The target was a DUF4279 domain-containing protein from Pseudomonas.

Target sequence: MNSSTYRLTFHIQHPTIPASEIEASLSFPTRISQSSGAHRKTKSGKILEGTYACTSIIFLLHRTPLKFEETPIEKKIEESIDKLDTDYLKTLANSGGKCSFIAGVYSDQNIAFSLDLRIIERLAADKIGVKFDFYGGPE

Starting minibinder: MKFRFRALLRALRARGIPRERAIRLLNFLSEDEIDEMMDYLHIPGAFDEFVEDLEEAVDEAEQ

Here is the predicted structure of the unmutated complex.
Amino acid sequence: MNSSTYRLTFHIQHPTIPASEIEASLSFPTRISQSSGAHRKTKSGKILEGTYACTSIIFLLHRTPLKFEETPIEKKIEESIDKLDTDYLKTLANSGGKCSFIAGVYSDQNIAFSLDLRIIERLAADKIGVKFDFYGGPE
Amino acid sequence: MKFRFRALLRALRARGIPRERAIRLLNFLSEDEIDEMMDYLHIPGAFDEFVEDLEEAVDEAEQ
């Protein structure tokens, strides 16, 4: 059975601000956090060569994939923006940070969805990007 | 789960891991860990760091 689903996460990168500071300002659970300048290591604590060039954080917005027909992606994006500290996100963007939603889309069928002008204007005003990664097709 | 498995298999193979080993690595993971691995594709280096830990865990489990 092929049904179209997606996973949505929120990603922040910043050249200098440590991950712990950014995590303290947002209430979503994190999947990974790496601080600019920190020594590289795996999740299990294995020390690797080098340091991270920038701070990178992934915030989880939901646990299981969502169906487009049950939860339109634009509605999920808007709900998530309502829970974000967008004033803080703008300060991150103004100091060199990059904030974006990333949507993984899983479908073997034609899909159509939209982002209304209102949502696009909110994303632009809050300096939030959107990336779509499509996964599908025959094996 | 089939789309996620296929995407990760392609990513592992692109990094030089033989198909059969990549399948064993992915079969070791829970559904949540598969989603975690998918998320790491978007952070430079994080995918490779996750794979380092995964290869160690699988090698230890197979001893």

All structures and binding changes described here were predicted by computation, and none was measured.

The first round, E52→D in the binder's helix 4, gave a poorer predicted binder than the starting design, which remained the incumbent. The glutamate had formed a salt bridge with target K46, whereas the shorter aspartate found no stable partner. Binder E49 also lost its hydrogen bonds to target Q34 and Y52. Since the charge was unchanged, reduced reach was the likely problem.

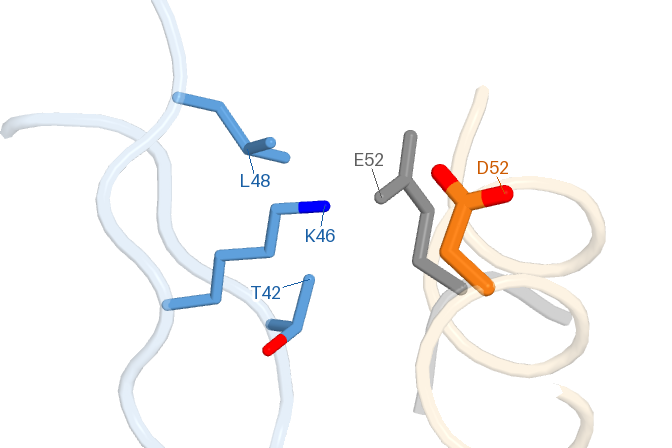
E52→D near target T42, K46 and L48, with the old side chain in gray, the new one in orange and target residues in blue. Here and below, any dashes link polar atoms that lie close in one sampled model; the discussion ignores those that don't recur across predictions.

With R4→M in helix 1, computed binding went up, and this design became the incumbent. Both side chains lay against target Y106, but a flexible, nonpolar methionine may have suited the aromatic ring better than a charged arginine. Elsewhere, a salt bridge to target R31 passed from binder D32 to D35.

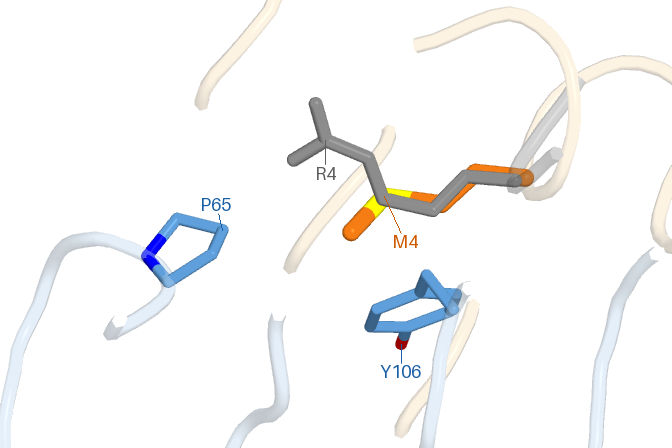
R4→M beside target P65 and Y106.

Next door, F3→H came out about level in the prediction and was not kept. Histidine retained the phenylalanine's contacts with target Y106, S107 and D108, gave up Y135 and G136, and added a hydrogen bond to D108. The polar gain may have offset the lost packing.

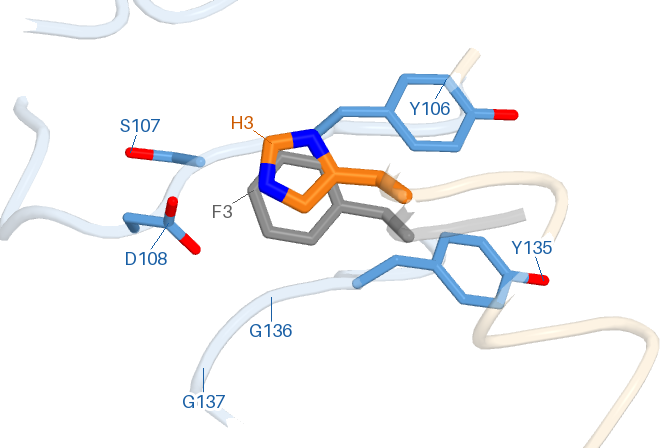
F3→H among target Y106, S107, D108 and Y135.

The paired replacement D35→T/H42→Q in helix 3 was favored by the calculation and carried forward. Threonine still rested against target R7, although the aspartate's salt bridges to R7 and R31 and a backbone hydrogen bond to R31 disappeared. Glutamine kept the histidine's contact with target I102 and hydrogen bond to D133, lost the packing against D133, and added a hydrogen bond to K131. An amide can donate and accept at once, which plausibly suited this acid and lysine pair, but the round could not divide the credit between the replacements.

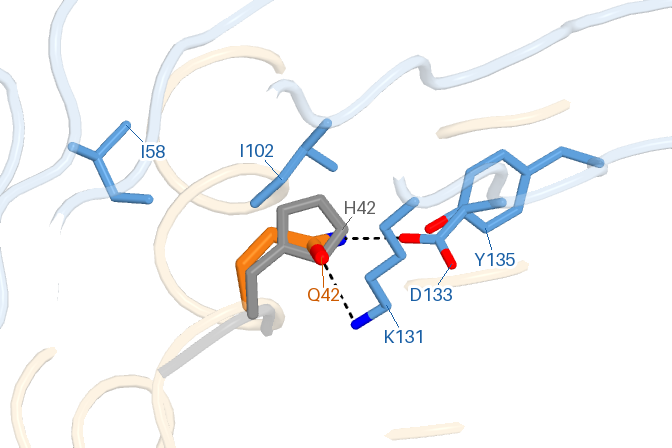
H42→Q with target I102, K131 and D133.

D53→K in helix 4 made computed binding go down sharply, so the incumbent stood. The aspartate had hydrogen-bonded to target T42 and S44 and to the backbone of K43 and S44. Lysine instead reached the backbone of target K41 and lay against T42 and L48, while binder G45 and E49 lost their hydrogen bonds to target R40 and Q34, respectively. This lysine-rich target loop apparently needed a compact acceptor, a role that a long, positive donor could not fill.

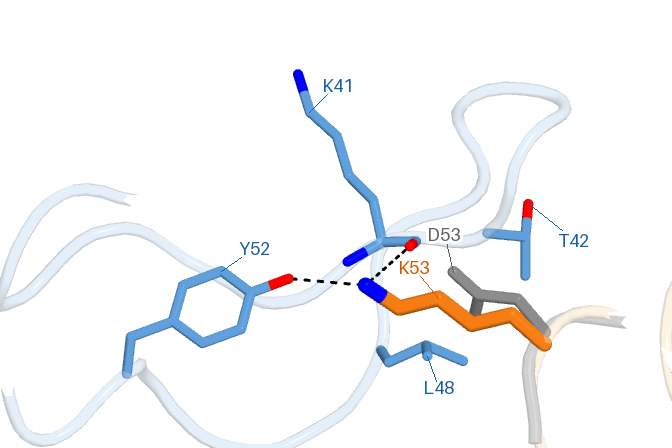
D53→K near target K41, T42 and L48, with the old binder superimposed on the new pose.

Y40→F/D53→Q came out far behind in the prediction, and both replacements were dropped. Without its hydroxyl, binder residue 40 kept contact with target I32 but not R31. Glutamine at 53 preserved the hydrogen bonds to the backbone of target K43 and S44, but not those to the T42 and S44 side chains. The same neighboring hydrogen bonds were lost as with lysine. That pattern pointed to the removal of D53, although a cost from Y40→F could not be excluded.

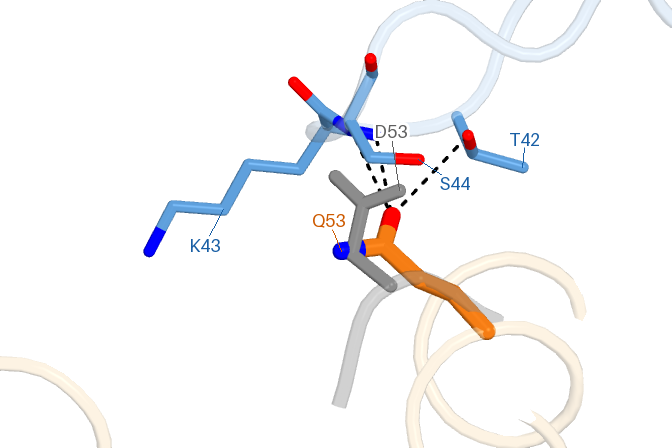
D53→Q beside target T42, K43 and S44.

I43→N, in the loop after helix 3, was inferior by the score and was set aside. Isoleucine had nestled against target I32, S56 and I58. Asparagine kept I32 and hydrogen-bonded to S56, but no longer touched I58, and binder G45 lost its backbone bond to target R40. The new hydrogen bond probably could not repay the placement of a polar group on this largely hydrophobic patch.

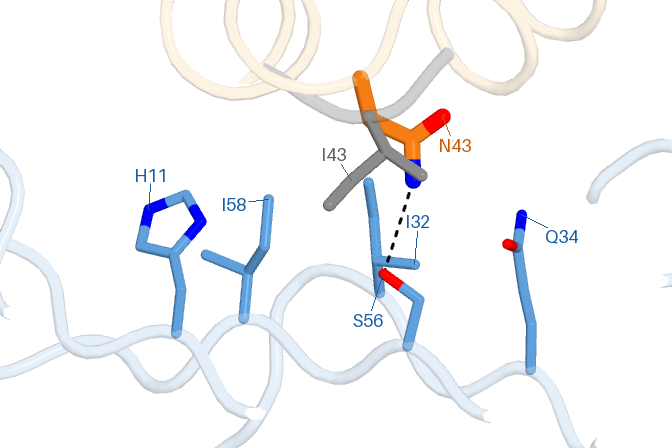
I43→N with target H11, I32, S56 and I58.

G45→D in helix 4 produced a better predicted binder, which took over as the incumbent. Glycine had offered only a backbone hydrogen bond to target R40; aspartate kept it and also packed against that arginine. Binder M38 gained contact with target Y106, and binder A46 with target I32. Added surface, a negative charge near arginine and a less flexible helix could each have helped, although D45 formed no salt bridge in this model.

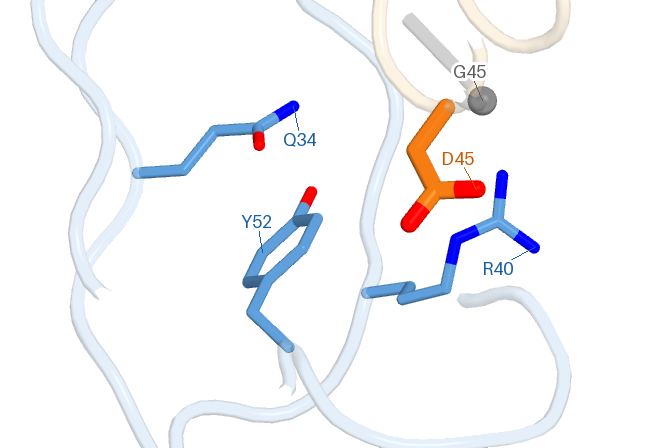
G45→D near target Q34, R40 and Y52.

The calculation disfavored M4→T, so methionine stayed. Threonine still touched target Y106, but binder M38 lost its contact with that ring, binder K2 its salt bridge to target D108, and binder I43 its contact with target I32. New interactions from binder D45 to target R40 and Y52 did not compensate. A short, branched side chain may have covered the ring and supported helix 1 less well.

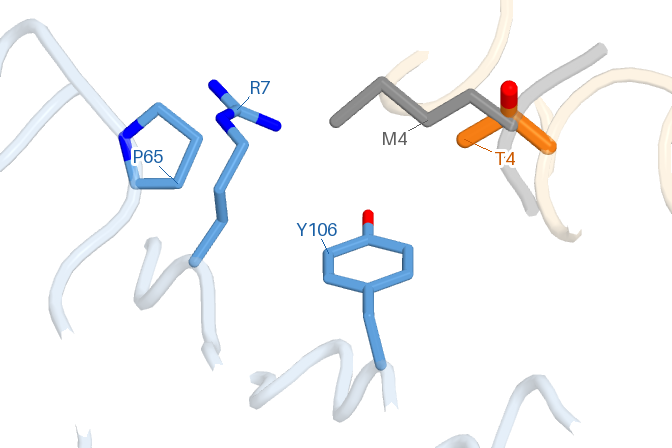
M4→T beside target R7, P65 and Y106.

D32→E in helix 3 left computed binding essentially unchanged and was not adopted. The incumbent's aspartate had no persistent target contact, and the longer glutamate only grazed target R63, suggesting a peripheral position.

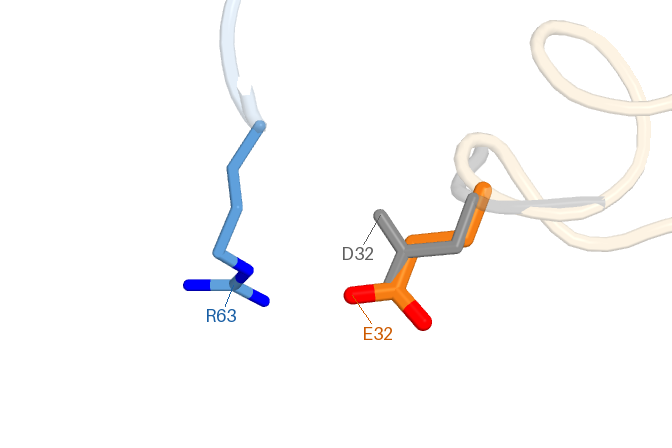
D32→E and target R63.

E52→H roughly tied with the incumbent by the score, and glutamate was retained. In the incumbent, E52 lay against target T42, K46 and L48 and formed a salt bridge with K46. Histidine lost K46 but kept T42 and L48. Set beside the earlier aspartate, this suggested that reaching the target loop mattered more here than carrying a charge.

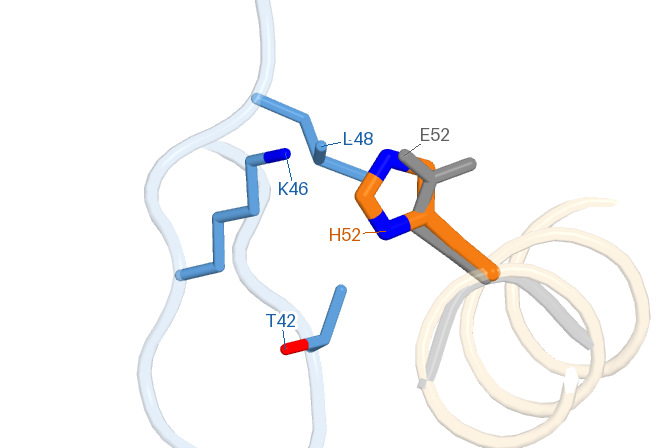
E52→H with target T42, K46 and L48.

M38→F in helix 3 gave a much poorer predicted binder and was discarded. Both residues touched target Y106 and Y135, and the only loss was the packing of binder D45 against target R40. The contacts did not explain so large a drop; perhaps a rigid ring fitted poorly where methionine could bend.

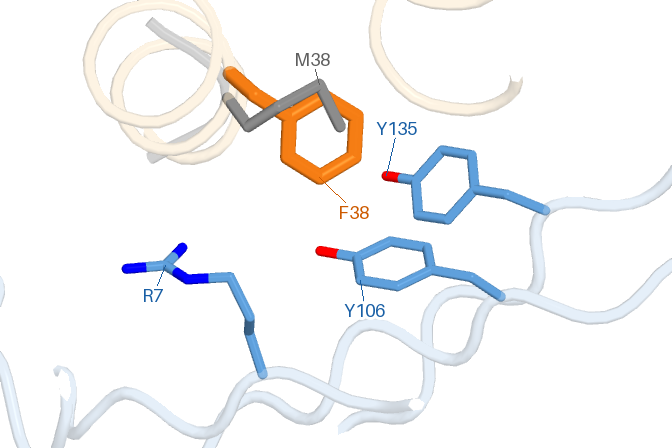
M38→F among target R7, Y106 and Y135.

The adjacent replacement D39→E was strongly disfavored by the calculation, leaving the incumbent in place. Glutamate made the same salt bridges to target R7 and R31, so charge pairing did not account for the result. Binder D45 and D53 lost packing against target R40 and S44, respectively, while binder R6 gained contact with target E139. The extra length may have nudged the binder out of its preferred position.

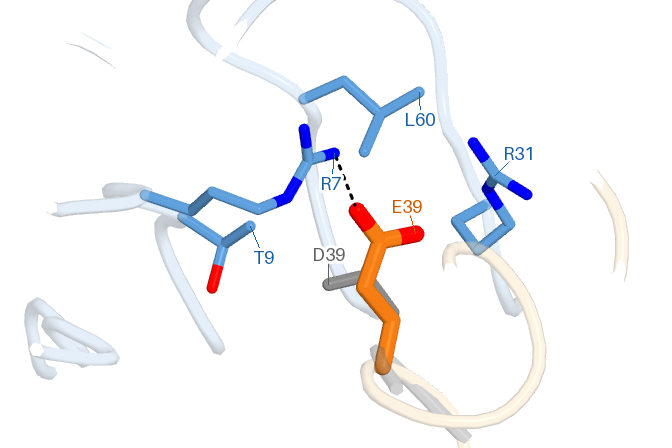
D39→E with target R7, T9, R31 and L60.

F3→K was neither favored nor disfavored by the calculation and was not carried forward. Lysine kept the phenylalanine's contacts with target Y106, S107, D108 and Y135, and added G136. It also formed a salt bridge to target D108, but binder K2 lost its own, so the acid seemed merely to have changed partners.

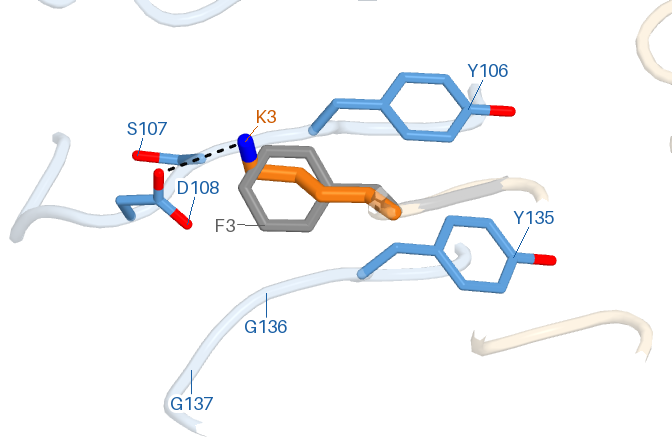
F3→K among target Y106, S107, D108, Y135 and G136.

Computed binding went down with E49→D in helix 4, and the incumbent held. Aspartate preserved the salt bridge to target R40 and the contact with T42, but lost the hydrogen bonds to Q34 and Y52 and traded packing against K41 and Y52 for L48. Glutamate's length was probably needed to engage these partners together.

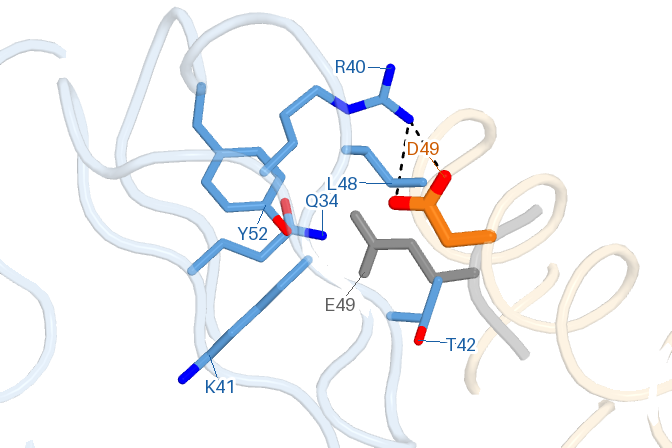
E49→D near target Q34, R40, T42 and Y52.

T35→D, restoring the starting residue, came out behind in the prediction and was rejected. Both side chains touched target R7, and aspartate even added a salt bridge to it, so the contacts did not explain the outcome. Repulsion from nearby binder acids was one possibility. The round did show that threonine was preferred on its own in this background, while the separate effect of H42→Q remained unknown.

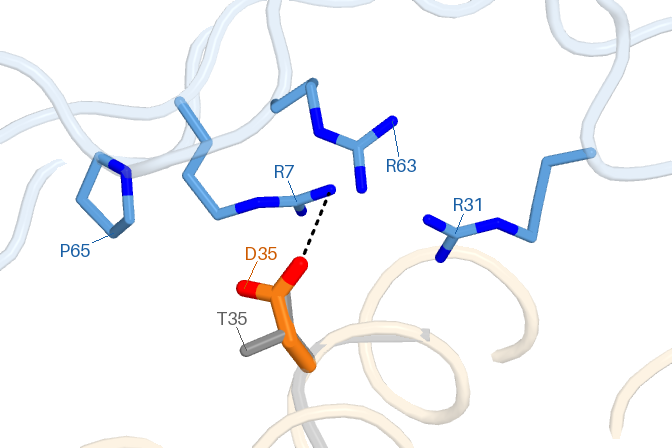
T35→D with target R7, R31, R63 and P65.

The best design overall carried R4→M/D35→T/H42→Q/G45→D. It was a far better predicted binder than the start, and its interface was modelled with confidence.

Final sequence: MKFMFRALLRALRARGIPRERAIRLLNFLSEDEITEMMDYLQIPDAFDEFVEDLEEAVDEAEQ

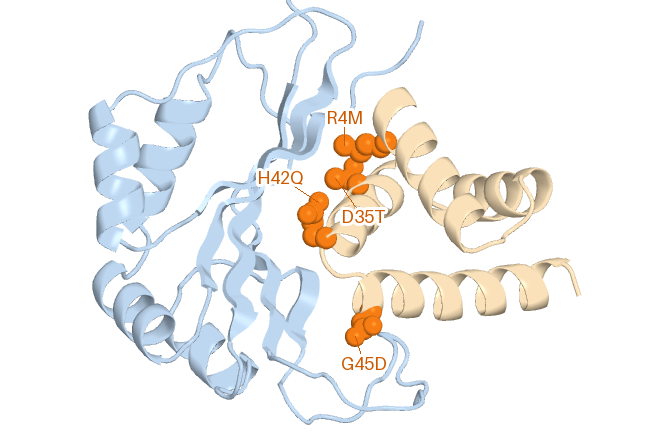
The whole final complex, with the target in pale blue, the binder in pale orange and the side chains that differ from the start as orange spheres.

Taken together, the predictions favored acids of specific lengths against this target's basic and polar surfaces: binder D39 at target R7 and R31, binder E49 at target Q34, R40 and Y52, and binder D53 at the target loop from T42 to S44. Aspartate was also preferred to glycine at binder position 45, beside target R40. Nonpolar contact came from flexible methionines at binder positions 4 and 38 against target Y106, with M38 also reaching Y135, and from binder I43 on target I32 and I58. Neutral threonine was preferred at binder position 35, and binder Q42 linked target K131 and D133, though it was never tested alone. Binder positions 3 and 32 tolerated the replacements tried, and 52 accepted histidine but not aspartate.

The predictions argued most strongly against lengthening binder D39, putting phenylalanine at 38 or giving up D53, and also against shortening E49 or placing a polar residue at 4 or 43. An added salt bridge or hydrogen bond did not by itself make a better predicted binder; side-chain length and fit appeared to matter as much as charge.